# Redesigning a minibinder for thioredoxin-dependent peroxiredoxin

The target is thioredoxin-dependent peroxiredoxin from Actinomycetes.

Target sequence: MLAIGSPAPDLEFQDTTGRPVRLSDHRGHPVLLYFLRSSTCPVCNRHVRDLAANAARLADVRILLVVPEDRSTAAAWRARRDVGFPVLVGRGDHPHQRVGLGRRVFGSIQQSGTVLLDAAGAVRHVRAATVPTGGYDRAAILAAVDALRTDTTGAPGNAVC

Starting minibinder: PSKYELAFEAGSRVIQRFFRLLRKFRRENAGNDSAEVRRDYRLIKRIMFEDAYVEALEVLANA

Predicted complex (target, then binder):
Amino acid sequence: MLAIGSPAPDLEFQDTTGRPVRLSDHRGHPVLLYFLRSSTCPVCNRHVRDLAANAARLADVRILLVVPEDRSTAAAWRARRDVGFPVLVGRGDHPHQRVGLGRRVFGSIQQSGTVLLDAAGAVRHVRAATVPTGGYDRAAILAAVDALRTDTTGAPGNAVC
Amino acid sequence: PSKYELAFEAGSRVIQRFFRLLRKFRRENAGNDSAEVRRDYRLIKRIMFEDAYVEALEVLANA
């Protein structure tokens, strides 16, 4: 289970073209991982559109979507929905389980959730939910991202590098 | 068809997917009347109705 303030493990996924993607590839940037219950989940798809609608407020954040389906299903979904964020799948494993998002109801329901990492890879926001509406909270995400800016930007004179 | 008919059809397709899951769940848990099984059945139904509602609203908003 991921704890606020702790470093996230250097998780590895693959993208829809089969290339490996590690969280350490994104050091130096905040990372928002959204773990969908499934690519066909209407609530999850609404959350993806909400992320896109708030892209300007998240411009400095690397947004990565994780789906539990296989690579070909994820690629088809990304293309069909014109998803503008990278879509990640497991490497022959269950990627959601690696962040503590289990399967409930005898394996019938995949949990969904959100993880925000700061530029150093430390966890700054976490949501986990069996009912998909609880796996994503726009106001909380935006507040956590704003807090990162306060922590890292400092006064203008301090940024004289 | 009207946007309301499209929204109803979209919500109905979501519900139909969940009916197959609910029937499978009942078969796999036949004879098991534990509180856990009853809670899980209610959770599936809650998710079903929320998914259908959101799908219908998305159709109405974009029609």
């Amino acid at each position: 289970m991921l704890a606020i303030g702790s470093p996230a493990p250097d998780l590895e996924f693959q993208d829809t073209t089969g290339r490996p993607v590690r969280l350490s590839d994104h050091r130096g940037h905040p990372v928002l991982l959204y773990f969908l219950r499934s690519s066909t989940c209407p609530v999850c798809n609404r959350h993806v559109r909400d992320l896109a609608a708030n892209a300007a407020r998240l411009a400095d954040v690397r947004i990565l979507l994780v789906v539990p389906e296989d690579r070909s299903t994820a690629a088809a979904w990304r293309a069909r929905r014109d998803v503008g964020f990278p879509v990640l799948v497991g490497r022959g494993d269950h990627p959601h389980q690696r962040v503590g998002l289990g399967r409930r109801v005898f394996g019938s329901i995949q949990q969904s959730g959100t993880v925000l990492l700061d530029a150093a890879g430390a966890v700054r926001h976490v949501r986990a939910a069996t009912v998909p509406t609880g796996g994503y909270d726009r106001a909380a995400i935006l507040a956590a991202v704003d807090a990162l800016r306060t922590d890292t930007t400092g006064a203008p004179g301090n940024a004289v590098c | 068809p009207s946007k309301y008919e499209l929204a109803f059809e979209a919500g109905s397709r979501v519900i139909q997917r969940f009916f197959r899951l609910l029937r499978k769940f009942r078969r796999e848990n036949a004879g098991n009347d534990s509180a856990e099984v009853r809670r899980d059945y209610r959770l599936i139904k809650r998710i079903m109705f929320e998914d259908a509602y959101v799908e219908a609203l998305e159709v109405l908003a974009n029609a």

All structures here are computed, and each outcome comes from comparing predicted interfaces rather than from measurement.

## Step 1: Lys24Arg/Ile47Leu/Phe49Tyr/Val54Leu

By the model's reckoning, Lys24Arg/Ile47Leu/Phe49Tyr/Val54Leu binds far more weakly than the reference, meaning the best design so far, here the starting one. Beforehand, binder Ile47 rests against target Ile109, Val131 and Pro132, and Val54 against target Pro42, Val43 and Arg46. Lys24 and Phe49 make no lasting contact. The variant cannot be placed reliably, perhaps because the leucines fit those surfaces poorly.

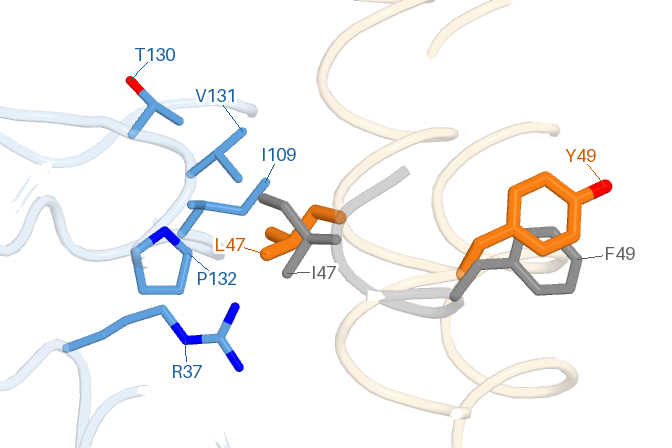
Ile47Leu and Phe49Tyr, old side chains in gray and new in orange, with target Arg37, Ile109, Val131 and Pro132 in blue. Here and below, any dashes link polar atoms that lie close in one sampled model; the text follows the consensus of the predictions, so the two can differ.

## Step 2: Asp51Glu

Asp51Glu gives a better predicted binder and becomes the reference. On the binder's second helix, Asp51 forms a salt bridge with target Arg37 and touches Pro42. Glutamate keeps both and also reaches target Cys41. Its extra methylene probably adds packing while preserving the charge pair.

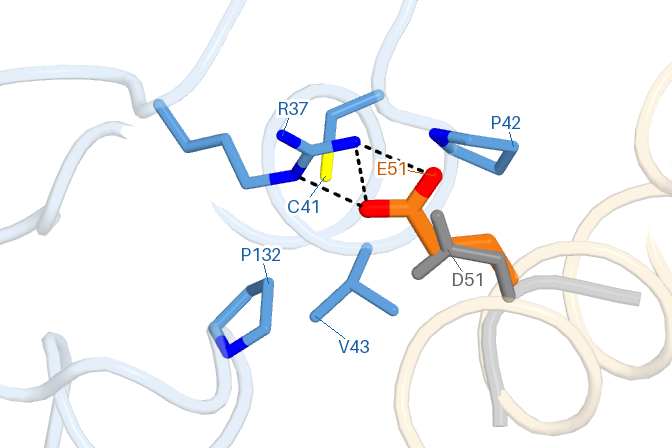
Asp51Glu with target Arg37, Cys41 and Pro42.

## Step 3: Leu21Phe

Next comes Leu21Phe, which is predicted to bind far more loosely than the reference. At this first-helix position, both side chains lie against target Ser108, so the contacts do not explain the drop. The rigid ring may be harder to accommodate.

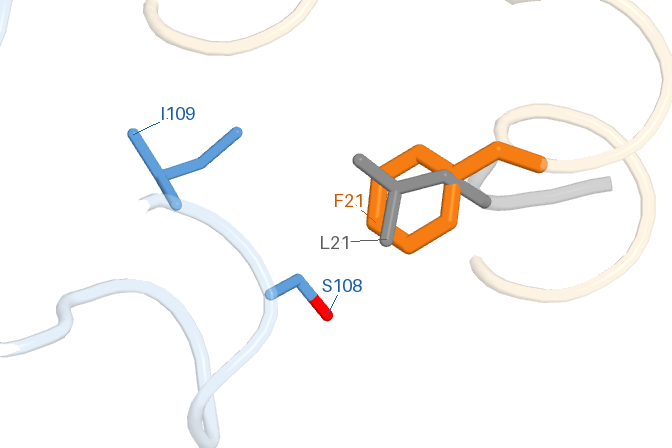
Leu21Phe with target Ser108 and Ile109.

## Step 4: Val54Ile/Leu57Met

Relative to the reference, Val54Ile/Leu57Met is predicted to disfavor complex formation. Binder Ile54 meets the same target residues as valine did, Pro42, Val43 and Arg46, while Met57 loses leucine's faint touch on that arginine. Extra bulk at 54 may crowd the target helix, though neither substitution is tested alone.

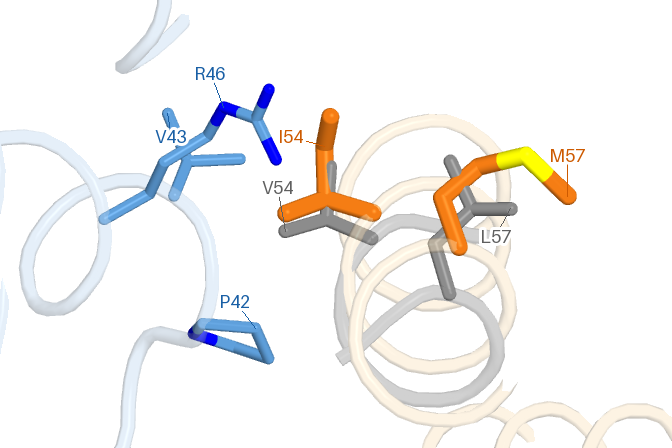
Val54Ile and Leu57Met with target Pro42, Val43 and Arg46.

## Step 5: Tyr53Arg

The model finds the Tyr53Arg variant about as good a binder as the reference, which stays. Neither side chain at this second-helix position steadily touches the target, which probably explains why swapping a ring for a charge matters so little.

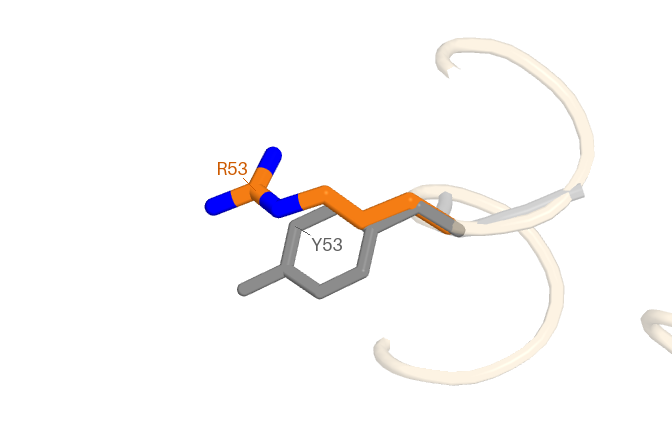
Tyr53Arg, with no target residue near enough to draw.

## Step 6: Arg17Gln/Phe25Leu/Glu51Gln/Glu55Ala

Arg17Gln/Phe25Leu/Glu51Gln/Glu55Ala makes a worse predicted binder. Neutral Gln51 gives up the salt bridge to target Arg37 and the packing against Cys41 and Pro42, touching Val43 instead. On the first helix, Leu25 keeps target Phe106 but loses Val105, and Gln17 no longer grazes target Thr40. Ala55 still meets target Pro42. The missing charge pair is one plausible cause among several.

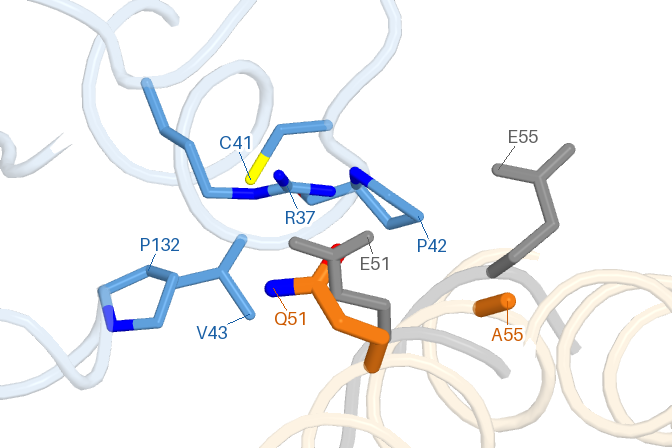
Glu51Gln and Glu55Ala with target Arg37, Cys41, Pro42 and Val43.

## Step 7: Glu51Trp

With Glu51Trp, the binder is expected to hold the target far more loosely. Glutamate's contacts with target Arg37, Cys41 and Pro42 give way to an uncertain binding arrangement. This single substitution suggests that a large, uncharged ring cannot replace a flexible acid beside that arginine.

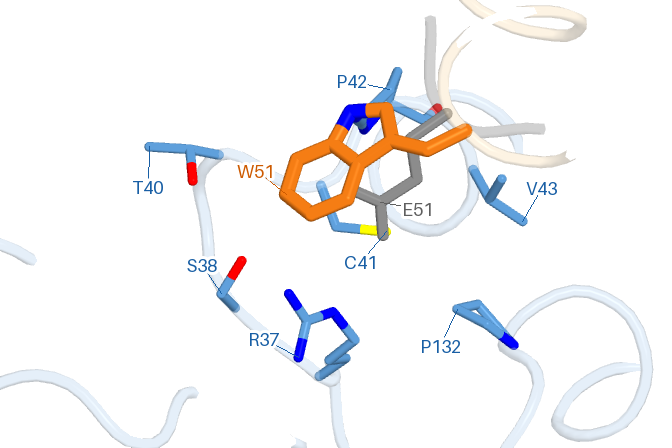
Glu51Trp with target Arg37, Cys41, Pro42 and their neighbors.

## Step 8: Arg17Glu

Compared with the reference, Arg17Glu seems to hinder complex formation in the model. Binder Arg17 only brushes target Thr40, and glutamate makes no steady contact. So small a loss hardly explains the result, and the reversed charge may matter more.

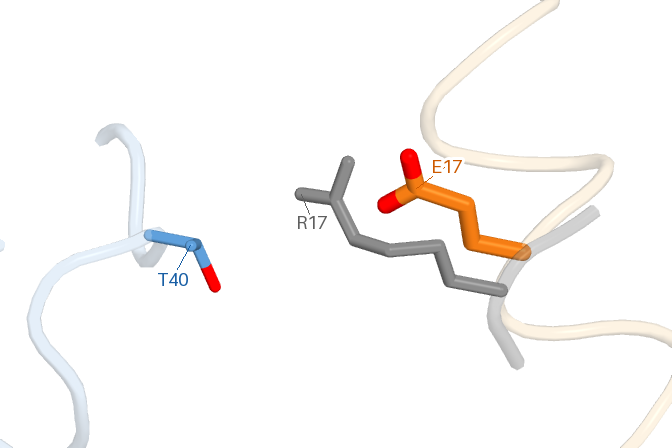
Arg17Glu with target Thr40.

## Step 9: Leu21Tyr/Arg46Trp/Glu51Ile/Glu58Tyr

As modelled, Leu21Tyr/Arg46Trp/Glu51Ile/Glu58Tyr is a far weaker binder, with no dependable placement. In the reference, binder Leu21 touches target Ser108 and binder Arg46 touches target Val131. Glu51 pairs with target Arg37, and Glu58 with target Arg46 and Arg49. Losing the acid at 51 and putting a ring at 21 both echo earlier setbacks, so either could contribute.

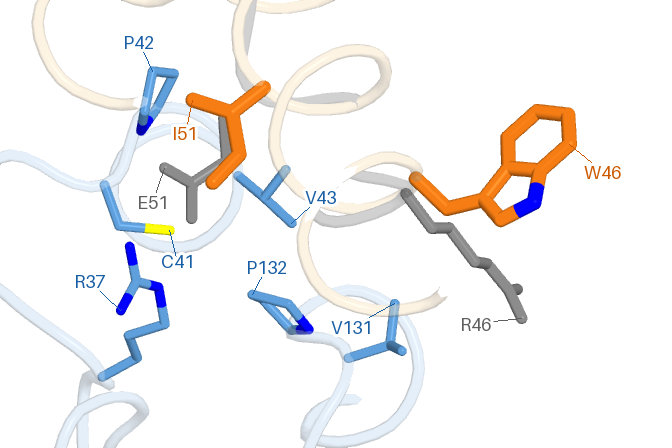
Glu51Ile and Arg46Trp laid onto the earlier design's pose, with target Arg37, Pro42 and Val131.

## Step 10: Leu21Asn/Asn29Met/Glu55Trp/Glu58Asp

Leu21Asn/Asn29Met/Glu55Trp/Glu58Asp yields a far worse predicted binder. Originally, Leu21 meets target Ser108, Asn29 skims target Phe106, Glu55 leans on target Pro42, and Glu58 bridges to target Arg46 and Arg49. The model settles on no convincing complex afterward, so the contacts cannot single out a cause.

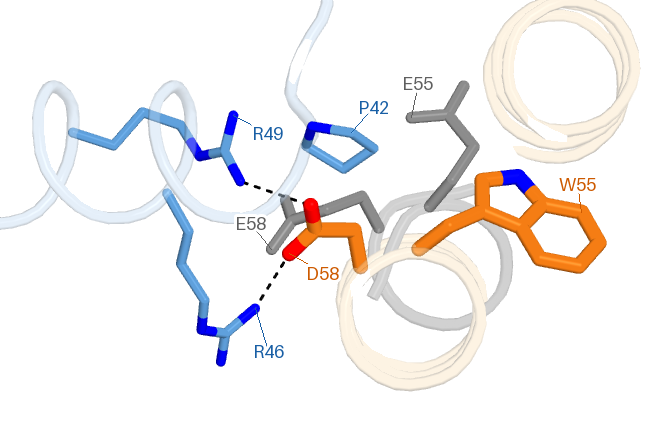
Glu58Asp and Glu55Trp with target Pro42, Arg46 and Arg49.

## Step 11: Arg17Asn/Glu58Trp

Here the candidate is Arg17Asn/Glu58Trp, and its predicted binding is tighter, so both substitutions join the reference. Asn17 drops the light touch on target Thr40. Trp58 gives up the salt bridges to target Arg46 and Arg49 but still lies against Arg49. Aromatic rings can stack well on arginine, which may compensate, although the gain cannot be assigned to either substitution.

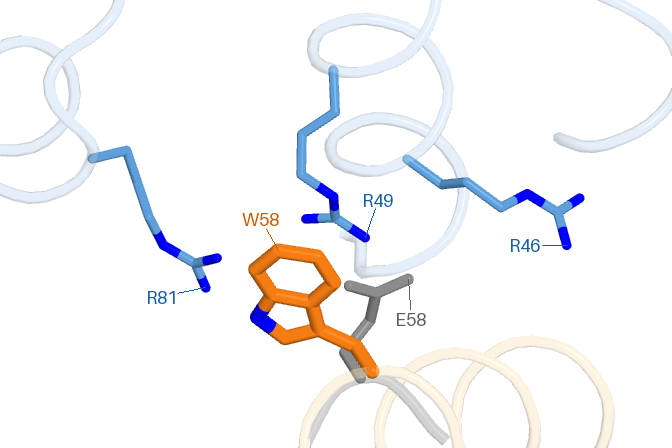
Glu58Trp with target Arg46, Arg49 and Arg81.

## Step 12: Glu50Leu/Glu55Lys

Against the new reference, Glu50Leu/Glu55Lys is computed to strongly disfavor the complex. In the reference, binder Glu50 hydrogen-bonds to target Thr133 and Glu55 touches target Pro42, while the variant finds no reliable fit. Removing two acids and adding a lysine may suit this arginine-rich site poorly.

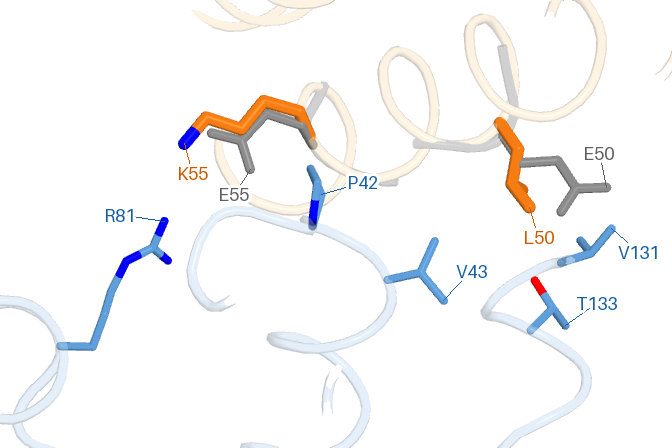
Glu50Leu and Glu55Lys laid onto the earlier design's pose, with target Pro42, Arg81 and Thr133.

## Step 13: Asp40Asn/Ile44Phe/Val54Ala/Trp58Leu

By the model's estimate, Asp40Asn/Ile44Phe/Val54Ala/Trp58Leu is a stronger binder, and all four second-helix substitutions carry forward. Asn40 keeps target Val105 and adds Phe106, while Phe44 stays on Val105. Ala54 retains target Pro42, Val43 and Arg46 despite its smaller size, and position 58 shifts from target Arg49 to Pro42 and Arg46.

Elsewhere, binder Asn29 and Val37 now sit against target Phe106, and Phe25 trades target Val105 for Ser108. Binder Leu21 and Leu43 lose target Ser108 and Thr130, respectively. The helices may be settling differently against the target, an effect of the set as a whole.

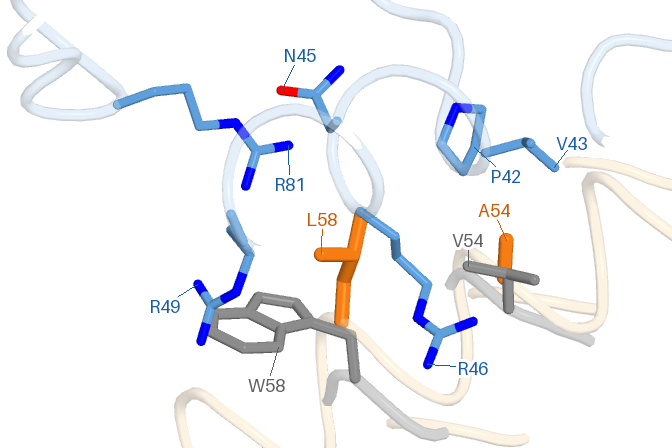
Val54Ala and Trp58Leu with target Pro42, Val43, Arg46 and Arg49.

## Step 14: Phe44His/Asn62Asp

Phe44His/Asn62Asp produces a far worse predicted binder. His44 keeps target Val105 and adds Ile109. Asp62 turns a hydrogen bond with target Arg49 into a salt bridge, and Leu58 also reaches that arginine. However, binder Asn29 and Val37 lose target Phe106, and Phe25 loses target Ser108. A more polar ring at 44 may loosen packing around this hydrophobic loop, outweighing the gains.

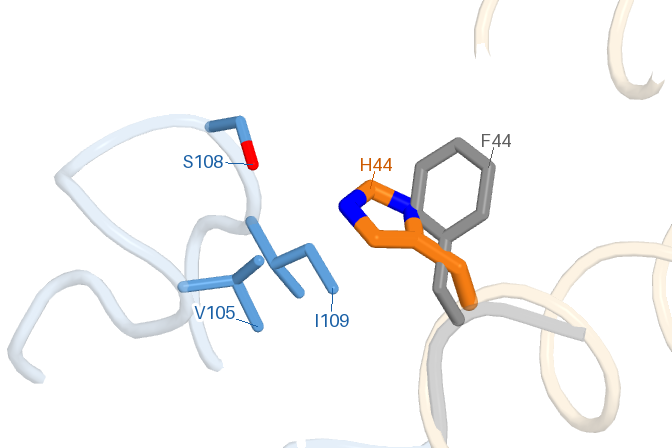
Phe44His with target Val105, Ser108 and Ile109.

## Step 15: Arg46Leu

This step tests the binder's Arg46Leu, with predicted binding about as tight as the reference, so arginine stays. Both side chains rest on target Val131, suggesting that this contact depends on the arginine's hydrocarbon stem more than its charge.

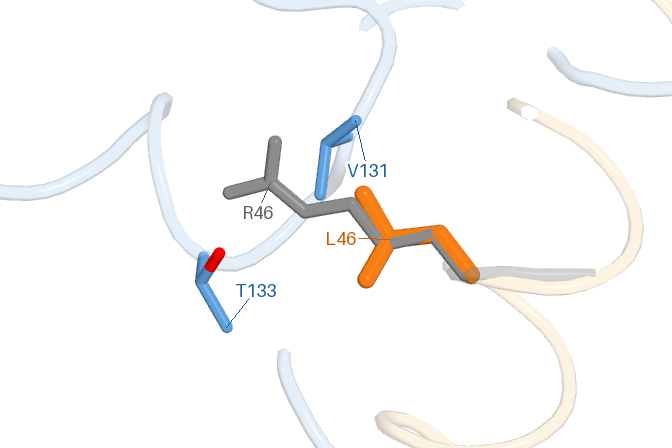
Binder Arg46Leu with target Val131 and Thr133.

## Step 16: Glu50Phe/Glu51Lys

Relative to the reference, Glu50Phe/Glu51Lys appears to make the modelled complex far less favorable, leaving its geometry unresolved. Beforehand, Glu50 bonds to target Thr133, while Glu51 pairs with target Arg37, nestles against Cys41, Pro42 and Val43, and hydrogen-bonds to Val43's backbone. Lysine at 51 probably repels Arg37, though Phe50 may contribute too.

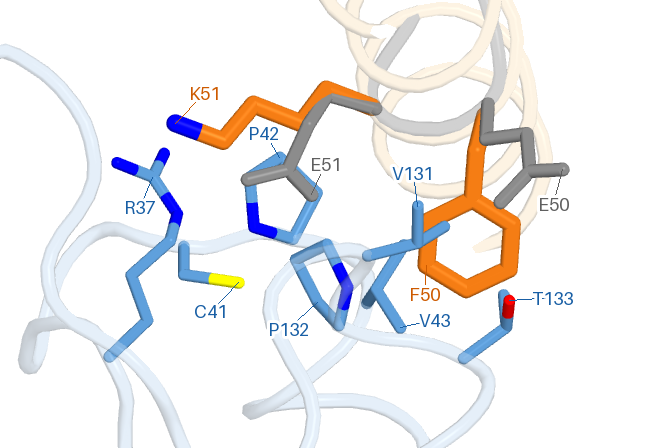
Glu51Lys and Glu50Phe laid onto the earlier design's pose, with target Arg37, Val43 and Thr133.

## Step 17: Glu50Arg

The model rates Glu50Arg about as good a binder as the reference, and it is not adopted. Arg50 lies against target Thr133 instead of hydrogen-bonding to it, and binder Leu58 picks up target Arg49. Neither that bond nor a negative charge at 50 seems essential.

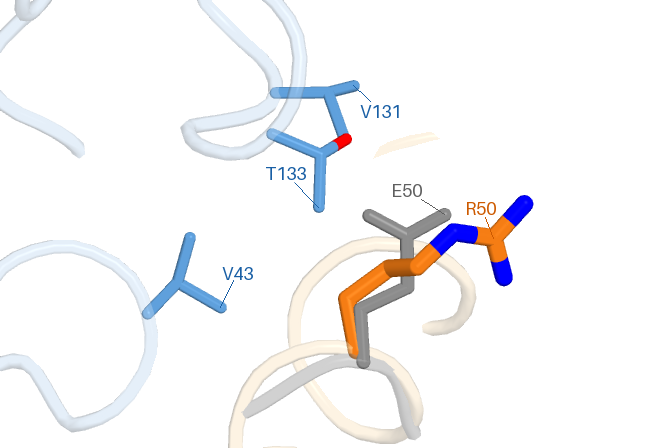
Glu50Arg with target Val43, Val131 and Thr133.

## Step 18: Glu50Pro

Glu50Pro gives a far worse predicted binder that cannot be positioned with confidence. Since arginine manages without the hydrogen bond to target Thr133, the likelier problem is the backbone. Proline lacks an amide hydrogen and may kink the helix right beside binder Glu51.

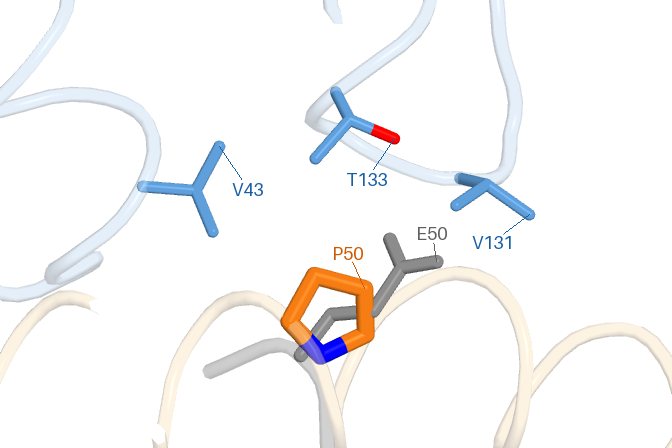
Glu50Pro laid onto the earlier design's pose, with target Val43, Val131 and Thr133.

## Step 19: Asn40Asp/Glu50Asp/Leu57Ile/Leu58Ala

For Asn40Asp/Glu50Asp/Leu57Ile/Leu58Ala, predicted binding is far looser than the reference. Asp40 keeps target Val105 but loses Phe106, and Asp50 merely grazes target Val43, Val131 and Thr133, without the hydrogen bond. Ile57 leaves target Arg46, while Ala58 exchanges target Pro42 and Arg46 for a faint touch on Arg49. Binder Val37 and Tyr41 also lose target Phe106, and Phe25 loses target Ser108. Thinner packing at both ends of the interface probably adds up.

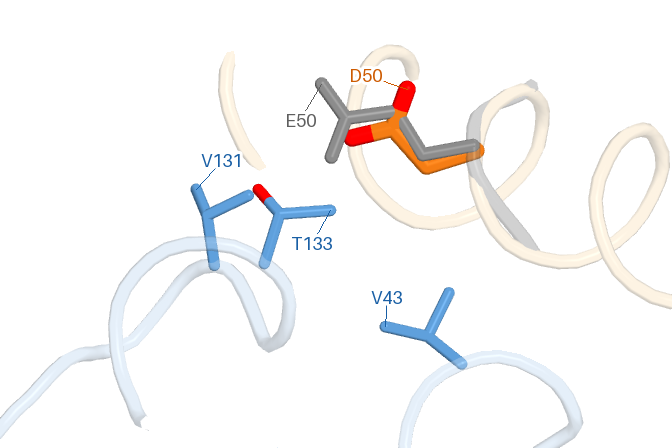
Glu50Asp with target Val43, Val131 and Thr133.

## The resulting design

The best design comes from step 13 and differs from the start by Arg17Asn/Asp40Asn/Ile44Phe/Asp51Glu/Val54Ala/Glu58Leu. It is predicted to bind far better than the starting minibinder, with a confidently modelled interface.

Final sequence: PSKYELAFEAGSRVIQNFFRLLRKFRRENAGNDSAEVRRNYRLFKRIMFEEAYAEALLVLANA

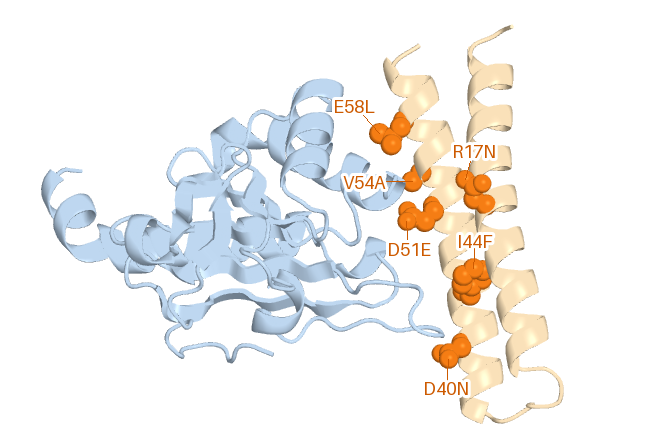
The final complex, with the target in pale blue, the binder in pale orange and side chains that differ from the start as orange spheres.

## What this target wants from a binder

The predictions favor an interface carried mainly by the binder's second helix. The clearest preference is glutamate at 51, which pairs with target Arg37 and reaches Cys41, Pro42 and Val43. It is the only improvement isolated by a single substitution, and every variant without an acid there fares worse.

Along that target helix, the favored combination is a small alanine at binder 54 with leucines at 57 and 58, and salt bridges from 58 appear dispensable. At the target's Val105 and Phe106 loop, the predictions favor neutral Asn40 and hydrophobic Phe44, supported by binder Phe25, Asn29, Val37, Tyr41 and Leu43. Between these patches, binder Ile47 covers target Ile109 and Thr130 through Pro132. These preferences rest on contacts and grouped substitutions, so they are less certain.

The binder tolerates leucine at 46 and arginine at 50 or 53. The predictions argue against proline at 50, tryptophan at 51, phenylalanine at 21 and glutamate at 17 and, more tentatively, against histidine at 44 or side chains larger than valine at 54.